Side-chain requirements of a minibinder for ferrous iron transport protein A

An exposed patch of nonpolar side chains bordered by charges poses a double problem for a binder, which must cover the patch while finding partners for the polar groups it draws away from water. Ferrous iron transport protein A from Gemmatimonas presented such a site to a 94-residue helical minibinder.

Target sequence: MLTATPVLETPRSLIDIHVGERVAVGAVLFDVVRDHCLSIGIQTGVVMRCECCTSRSVRLRRDDGMQIELDRVYAAFVEVQPLH

Starting binder sequence: DEERFKRFLYRAARILKEMFEEIGGNESLLKEIDELLNKGPNDKNFELLDKLKDYIDEIAEKNEGASNDELDVLYFIFEEFLGFHEARKFFKKQ

Folding the sequences together gives this model.
């Protein structure tokens, strides 16, 4: 911790959220990620809660009860916004 | 637009670092990735793009005998990222 403050303005992604945290999807980077996410129910504005994180994927639940499992390679490019 | 490019680099570097640590080997590239993650992306990181592509190709060759869906997705993301980088060069000439 002897260096300058790290980049704090980089938005968090789905791989950065904590279990139990509820977030809204912000920007989804790259078309290949956006298309995949849309096919499984993830797009800008969707609110989800993190239920579980593994070394390979993030398990999410939408407010409507839909459960989604998203590989970390995709999740890293899905930015989120805090809710509470 | 430049902030969007830097965000792309940062996120790609995070995933590539995880893969590199699992596979091992290229310590000099790992060091460059660590600097990007610790200090944030900057204009010099455009030159890192070719090294990252070569590294992705190297990882794919080492895993050729066993399919890795994560590497395939990352490869497609990187190809899209390179296309975005070339378009950015074009816009800087206006």
């Amino acid at each position: 911790m002897l260096t300058a403050t790290p980049v704090l303005e980089t938005p968090r992604s789905l791989i950065d959220i904590h279990v139990g945290e509820r977030v809204a999807v912000g920007a989804v980077l790259f078309d290949v990620v956006r298309d995949h996410c849309l096919s499984i129910g993830i797009q800008t504005g969707v609110v989800m809660r993190c239920e579980c994180c593994t070394s390979r994927s993030v398990r999410l639940r939408r407010d409507d009860g839909m459960q989604i499992e998203l590989d970390r390679v995709y999740a890293a490019f899905v930015e989120v916004q805090p809710l509470h | 637009d430049e902030e969007r490019f830097k965000r792309f680099l940062y996120r790609a570097a995070r995933i590539l670092k995880e893969m590199f640590e699992e596979i091992g080997g290229n310590e000099s590239l790992l060091k460059e990735i660590d600097e990007l993650l610790n200090k944030g992306p900057n204009d010099k990181n455009f030159e890192l793009l070719d090294k990252l592509k070569d590294y992705i190709d190297e990882i794919a060759e080492k895993n050729e005998g066993a399919s890795n869906d994560e590497l395939d997705v990352l490869y497609f993301i990187f190809e899209e990222f390179l296309g975005f980088h070339e378009a950015r060069k074009f816009f800087k000439k206006q």

Binder helices 1 and 4 faced a surface formed by target F30, V33, V73 and F77, with target D16, D31, R72 and E79 around it. All structures and effects on binding described here were computed, not measured. At each step, mutations were made in the best binder so far, called the parent, and the variant was compared with it.

Step 1. E70R reversed the charge of a helix 4 residue that rested against target V73. The variant outperformed the starting design in silico and became the parent. The arginine kept that contact, reached target R56 and D71, and formed a salt bridge with the aspartate. Pairing with this acid probably outweighed the cost of approaching the positive R56.

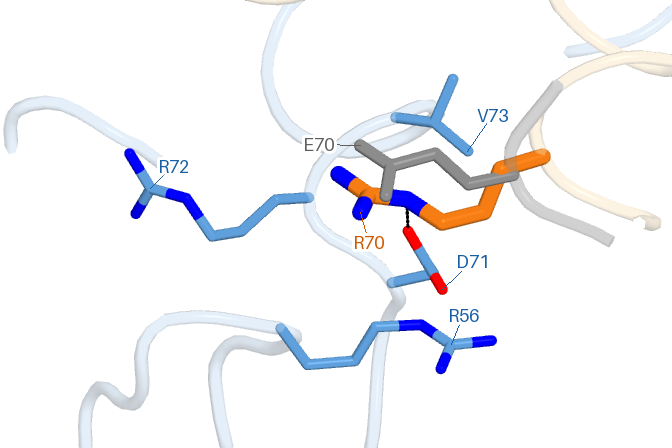
E70R beside target R56, D71, R72 and V73, with the old side chain in gray, the new one in orange and target residues in blue. These views use one predicted model apiece and draw its polar contacts as dashes; a bond that most other predictions lack is treated as absent in the text.

Step 2. R7A+F76Y altered a helix 1 arginine touching target T10 and a helix 4 phenylalanine touching target V32. In silico the variant was about level with the parent, which was retained. Both replacements kept those contacts, suggesting that neither the long arginine nor a hydroxyl-free ring was essential in this setting.

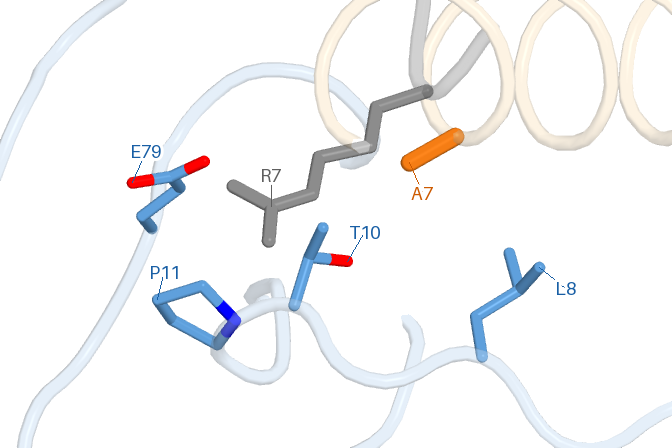
R7A with target L8, T10, P11 and E79.

Step 3. F8N+R14Q+I77T changed both interface helices. Binder F8 had lain against target L29 and F30, R14 had touched target I15 and paired with D16, and I77 had met target F30, V33 and F77. The combination underperformed in silico and was dropped. No reliable binding arrangement emerged. A polar threonine amid the nonpolar patch was a plausible cause, but its effect could not be separated from the others.

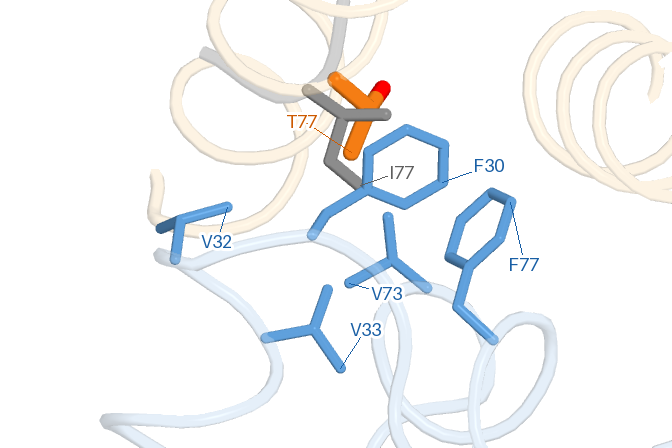
I77T with target F30, V32, V33, V73 and F77.

Step 4. E80Y replaced a helix 4 glutamate that contacted target F30 and D31 and hydrogen-bonded to the D31 backbone, despite the nearby like charge. This variant underperformed the parent in silico. The tyrosine touched only F30, and binder I77 lost contact with target V33. The backbone hydrogen bond was apparently worth more than relief from the repulsion.

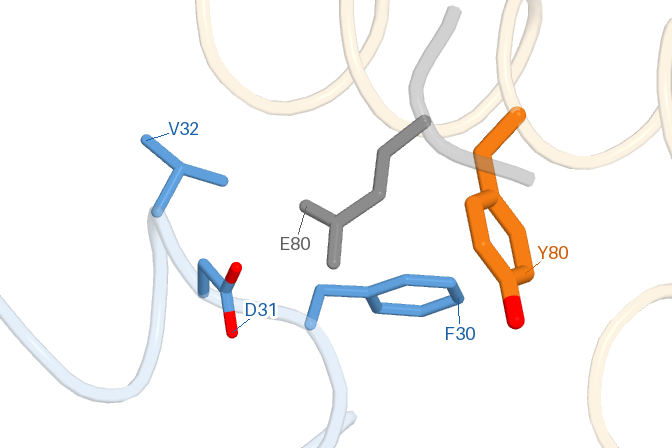
E80Y beside target F30, D31 and V32.

Step 5. F81L+F84D removed two phenylalanines, one on helix 4 against target F30 and one in the following loop with no lasting target contact. Together they outperformed the parent in silico, and both were carried forward. Leucine still met F30, while the aspartate made no steady contact. On helix 1, binder R4, R7 and F8 gained contacts with target F30, L29 and F77, respectively. The binder may have settled differently, though neither mutation could be credited alone.

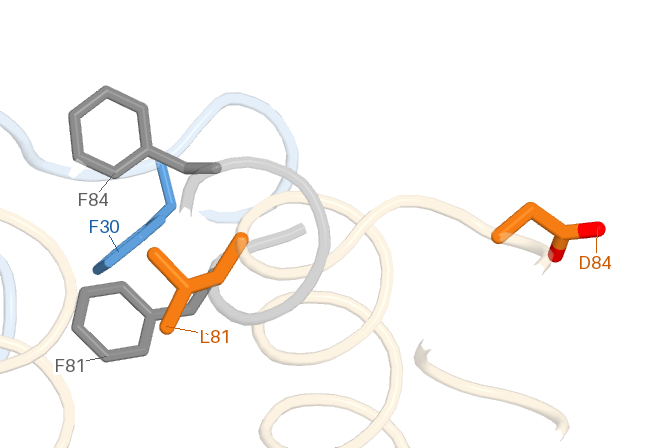
F81L and F84D with target F30.

Step 6. I15L moved the branch point of a helix 1 side chain that touched target R72, V73 and A76. In silico, the leucine variant underperformed and was set aside. It kept V73 and reached target F77 but left R72 and A76, and binder R11 lost a hydrogen bond to the A76 backbone. Leucine seemed to fit less well with this parent's arrangement of helix 1.

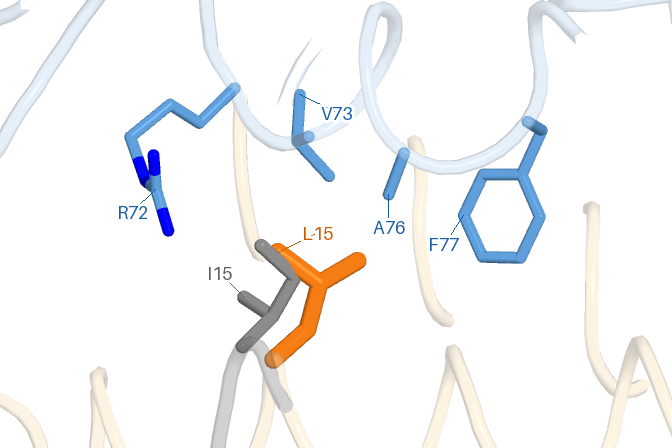
I15L among target R72, V73, A76 and F77.

Step 7. F8N+I15L+D57A combined two previously tried mutations with one in helix 3. Binder F8 had touched target F30 and F77, I15 had touched target R72, V73 and A76, and D57 had no steady partner. The triple mutant outperformed the parent in silico and replaced it. The binder shifted on the target: N8 kept only F30, L15 met R72, V73 and F77, and R11 formed a salt bridge with target D16, while A57 remained out of contact. Since I15L alone had been unfavorable, its effect probably depended on the accompanying changes.

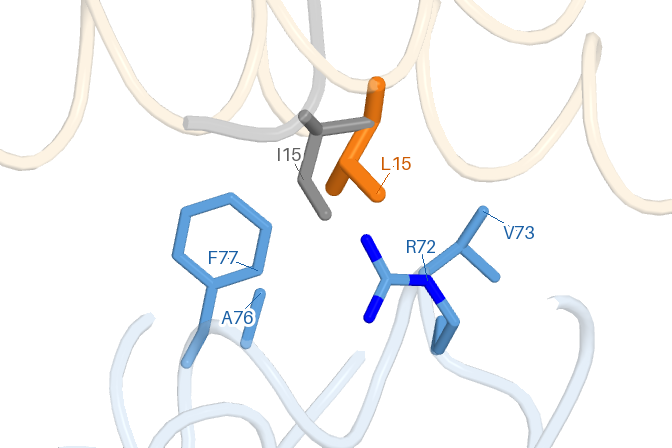
I15L, in the triple mutant, with target R72, V73, A76 and F77.

Step 8. R4H+F76L replaced a helix 1 arginine paired with target E79 and the phenylalanine lying on target V32. The pair underperformed in silico, leaving the parent in place. Leucine maintained the V32 contact, but histidine had no steady partner. Being shorter and mostly uncharged, it was a poor substitute in a salt bridge, although the smaller residue at 76 may also have contributed.

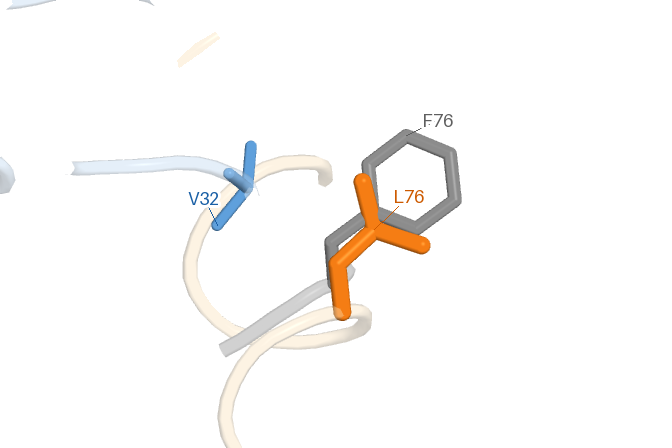
F76L next to target V32.

Step 9. R4N+R11H+V73T altered three contacting residues. Binder R4 had paired with target E79; R11, on helix 1, had bonded to the target P11 backbone, paired with D16 and touched F77; and binder V73, on helix 4, had met target V32, V73 and Y74. The variant underperformed in silico by a wide margin. N4 made no steady contact. H11 touched target L29 and F77 and hydrogen-bonded to E79 and the A76 backbone, while T73 lost target V32 but hydrogen-bonded to Y74. These new bonds seemingly could not offset the lost positive charges and the added polarity on the patch.

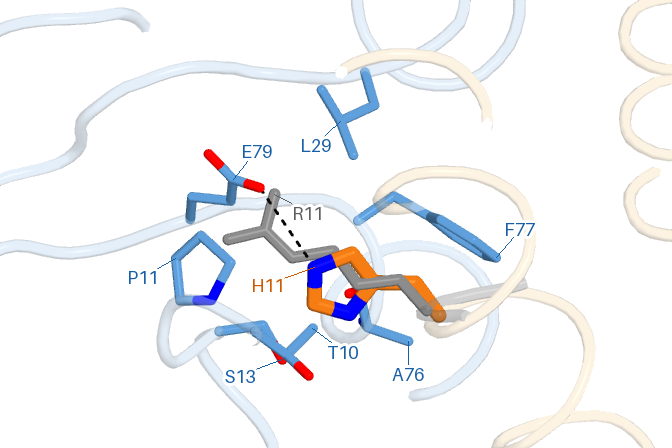
R11H with target P11, L29, A76, F77 and E79, the old binder overlaid on the new pose.

Step 10. F78A truncated a helix 4 residue that had no persistent contact with the target. The mutant greatly underperformed the parent in silico. Alanine made no contact either, yet binder R11 lost its salt bridge to target D16, and binder E80 its hydrogen bond to the target D31 backbone. The ring may have supported the binder's own core and so positioned the interface helices.

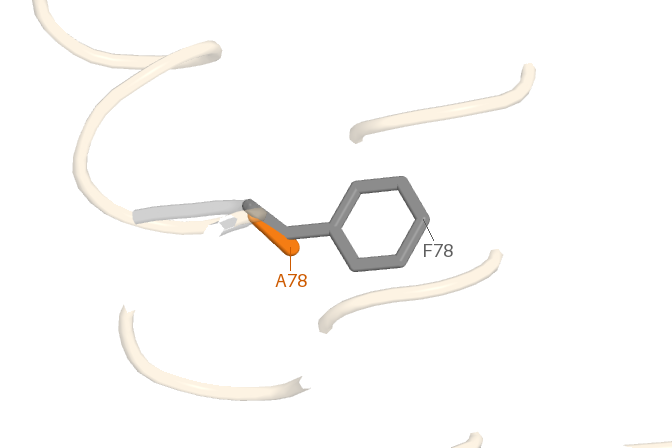
F78A, with no target residue close enough to be drawn.

Step 11. R11T+V73Y shortened the arginine that engaged target P11, D16 and F77, and enlarged the valine that met target V32, V73 and Y74. In silico this design underperformed severely. Threonine touched target A76 and F77 without any of the arginine's polar bonds, and tyrosine lost target V32. Binder L74 and I77 also parted from target V73 and V33, respectively. The bulky ring may have lifted helix 4, but the lost charge was an equally plausible cause.

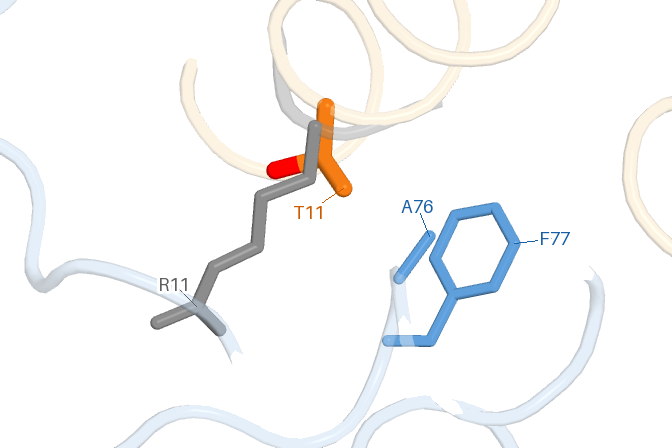
R11T with target A76 and F77, the old binder overlaid on the new pose.

Step 12. L15M put a flexible, unbranched side chain where leucine touched target R72, V73 and F77. Performance in silico was essentially unchanged, and leucine was kept. Methionine reached the same residues, suggesting that either nonpolar shape suited this pose.

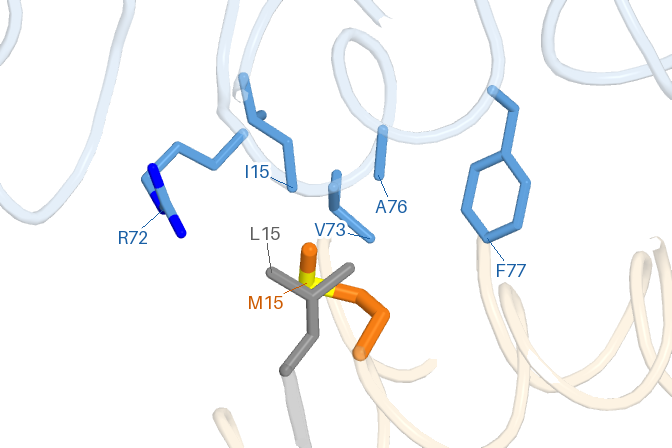
L15M among target I15, R72, V73, A76 and F77.

Step 13. E22Q+F76L+I77W changed a helix 1 glutamate paired with target R56, the phenylalanine on target V32, and the isoleucine among target F30, V33 and F77. The combination heavily underperformed in silico. The binder could not be placed with confidence, so new contacts could not be assigned. Tryptophan may have been too large for the patch, though a salt bridge and an aromatic ring were removed at the same time.

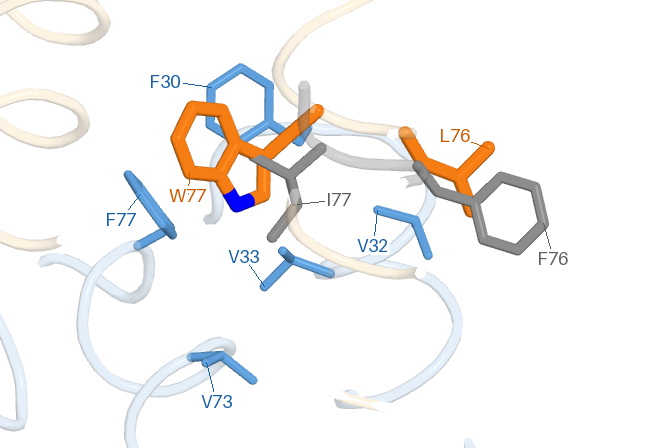
I77W and F76L with target F30, V32, V33, V73 and F77.

Step 14. R11K conserved the charge of the residue that bonded to the target P11 backbone, paired with D16 and touched F77. Lysine outperformed arginine in silico and was carried forward. It gave up P11 and D16, stayed against F77 and hydrogen-bonded to the target A76 backbone. Its compact charged tip may have suited that backbone site. Histidine had made a similar bond in step 9, but with little charge and alongside other mutations.

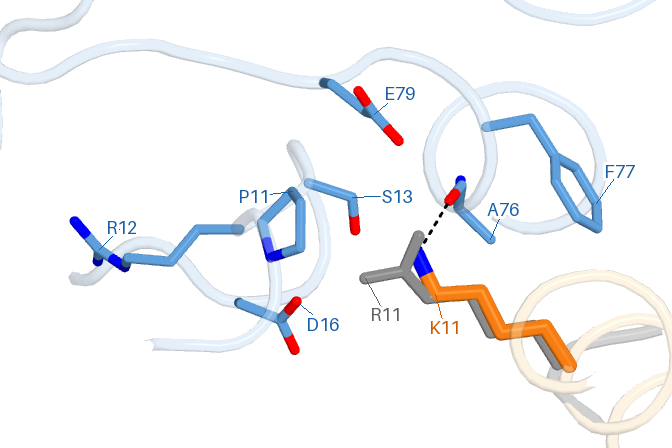
R11K with target P11, D16, A76, F77 and E79.

Step 15. L37I+A66E+F91A changed one residue in helix 2 and two in loops, none in steady contact with the target. The variant underperformed in silico and was discarded. The replacements made no steady contacts either, although binder R70 lost touch with target V73. The contacts offered little explanation for the result.

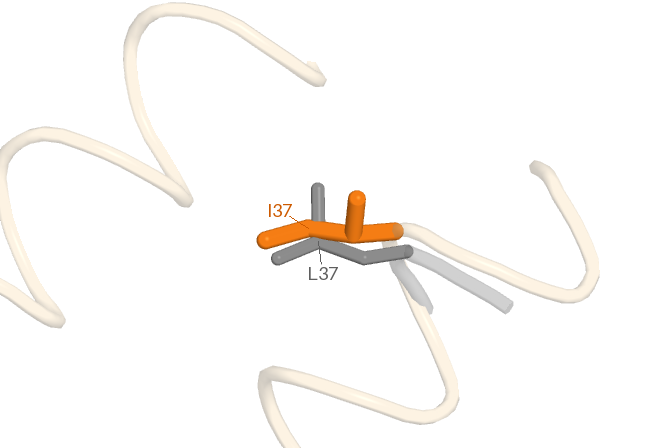
L37I, with no target residue near enough to be shown.

Step 16. N26S+I77V+K93Q joined two loop mutations away from the interface with a trimming of the isoleucine that met target F30, V33 and F77. The parent again stayed, as the variant underperformed it in silico. Valine retained both phenylalanines but no longer reached V33. The missing methyl group was the likeliest cause, although the loop mutations were not tested separately.

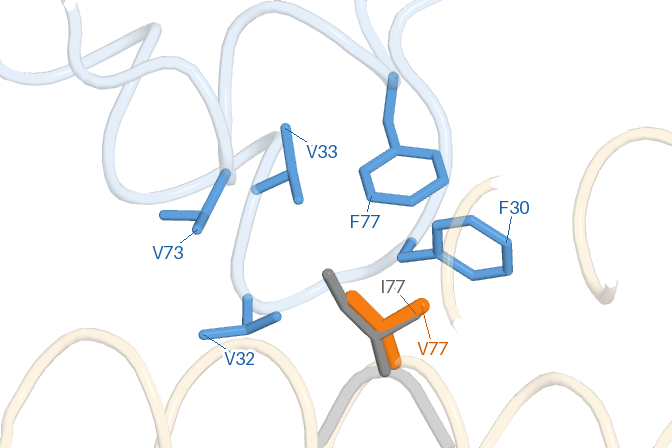
I77V with target F30, V32, V33, V73 and F77.

Step 17. Y10K replaced a helix 1 tyrosine that had no steady target partner. In silico, the mutant underperformed. Lysine likewise found no partner, and the only change was a gained contact between binder V73 and target V32, which did not account for the decline.

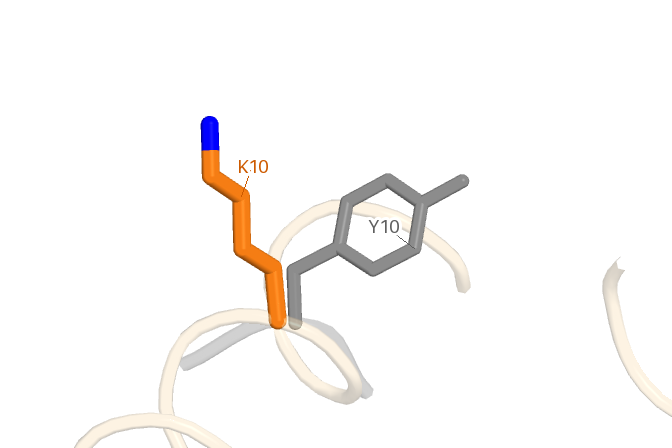
Y10K, with no target residue within drawing range.

The best design was therefore that of step 14, carrying F8N+R11K+I15L+D57A+E70R+F81L+F84D. It far outperformed the starting binder in silico, and its interface was predicted with confidence.

Final binder sequence: DEERFKRNLYKAARLLKEMFEEIGGNESLLKEIDELLNKGPNDKNFELLDKLKDYIAEIAEKNEGASNDRLDVLYFIFEELLGDHEARKFFKKQ

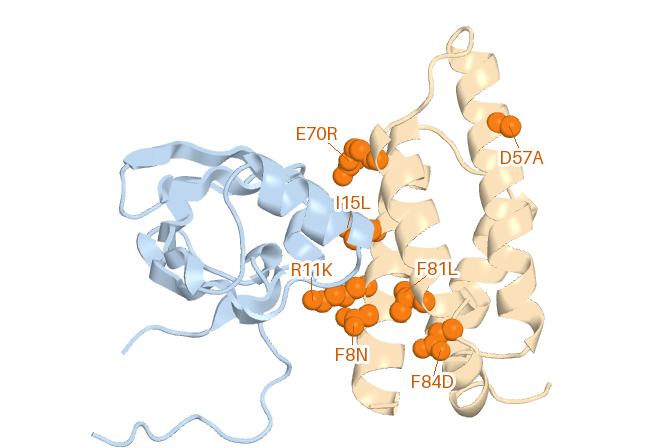
The final complex, with the target in pale blue, the binder in pale orange and side chains that differ from the start as orange spheres.

For this target, the predictions favored medium-sized nonpolar side chains over the central patch: binder I77 against target F30, V33 and F77, binder V73 against target V73 and Y74, binder L81 against target F30, and leucine or methionine at binder position 15 near target F77. An aromatic ring at binder position 76 covered target V32. Every variant that made position 73 or 77 larger, smaller or more polar fared worse, though each carried other mutations.

Around the patch, the predictions favored charged residues with defined partners. The clearest cases, each tested singly, were binder R70 pairing with target D71, binder K11 bonding to the target A76 backbone and binder E80 bonding to the target D31 backbone. Binder R4 and E18 completed the rim by pairing with target E79 and R72. The predictions argued against removing the positive charge at binder position 4 or 11, trading E80 for a ring merely to escape a like charge, and treating binder F78 or Y10 as dispensable because they lacked steady contact with the target.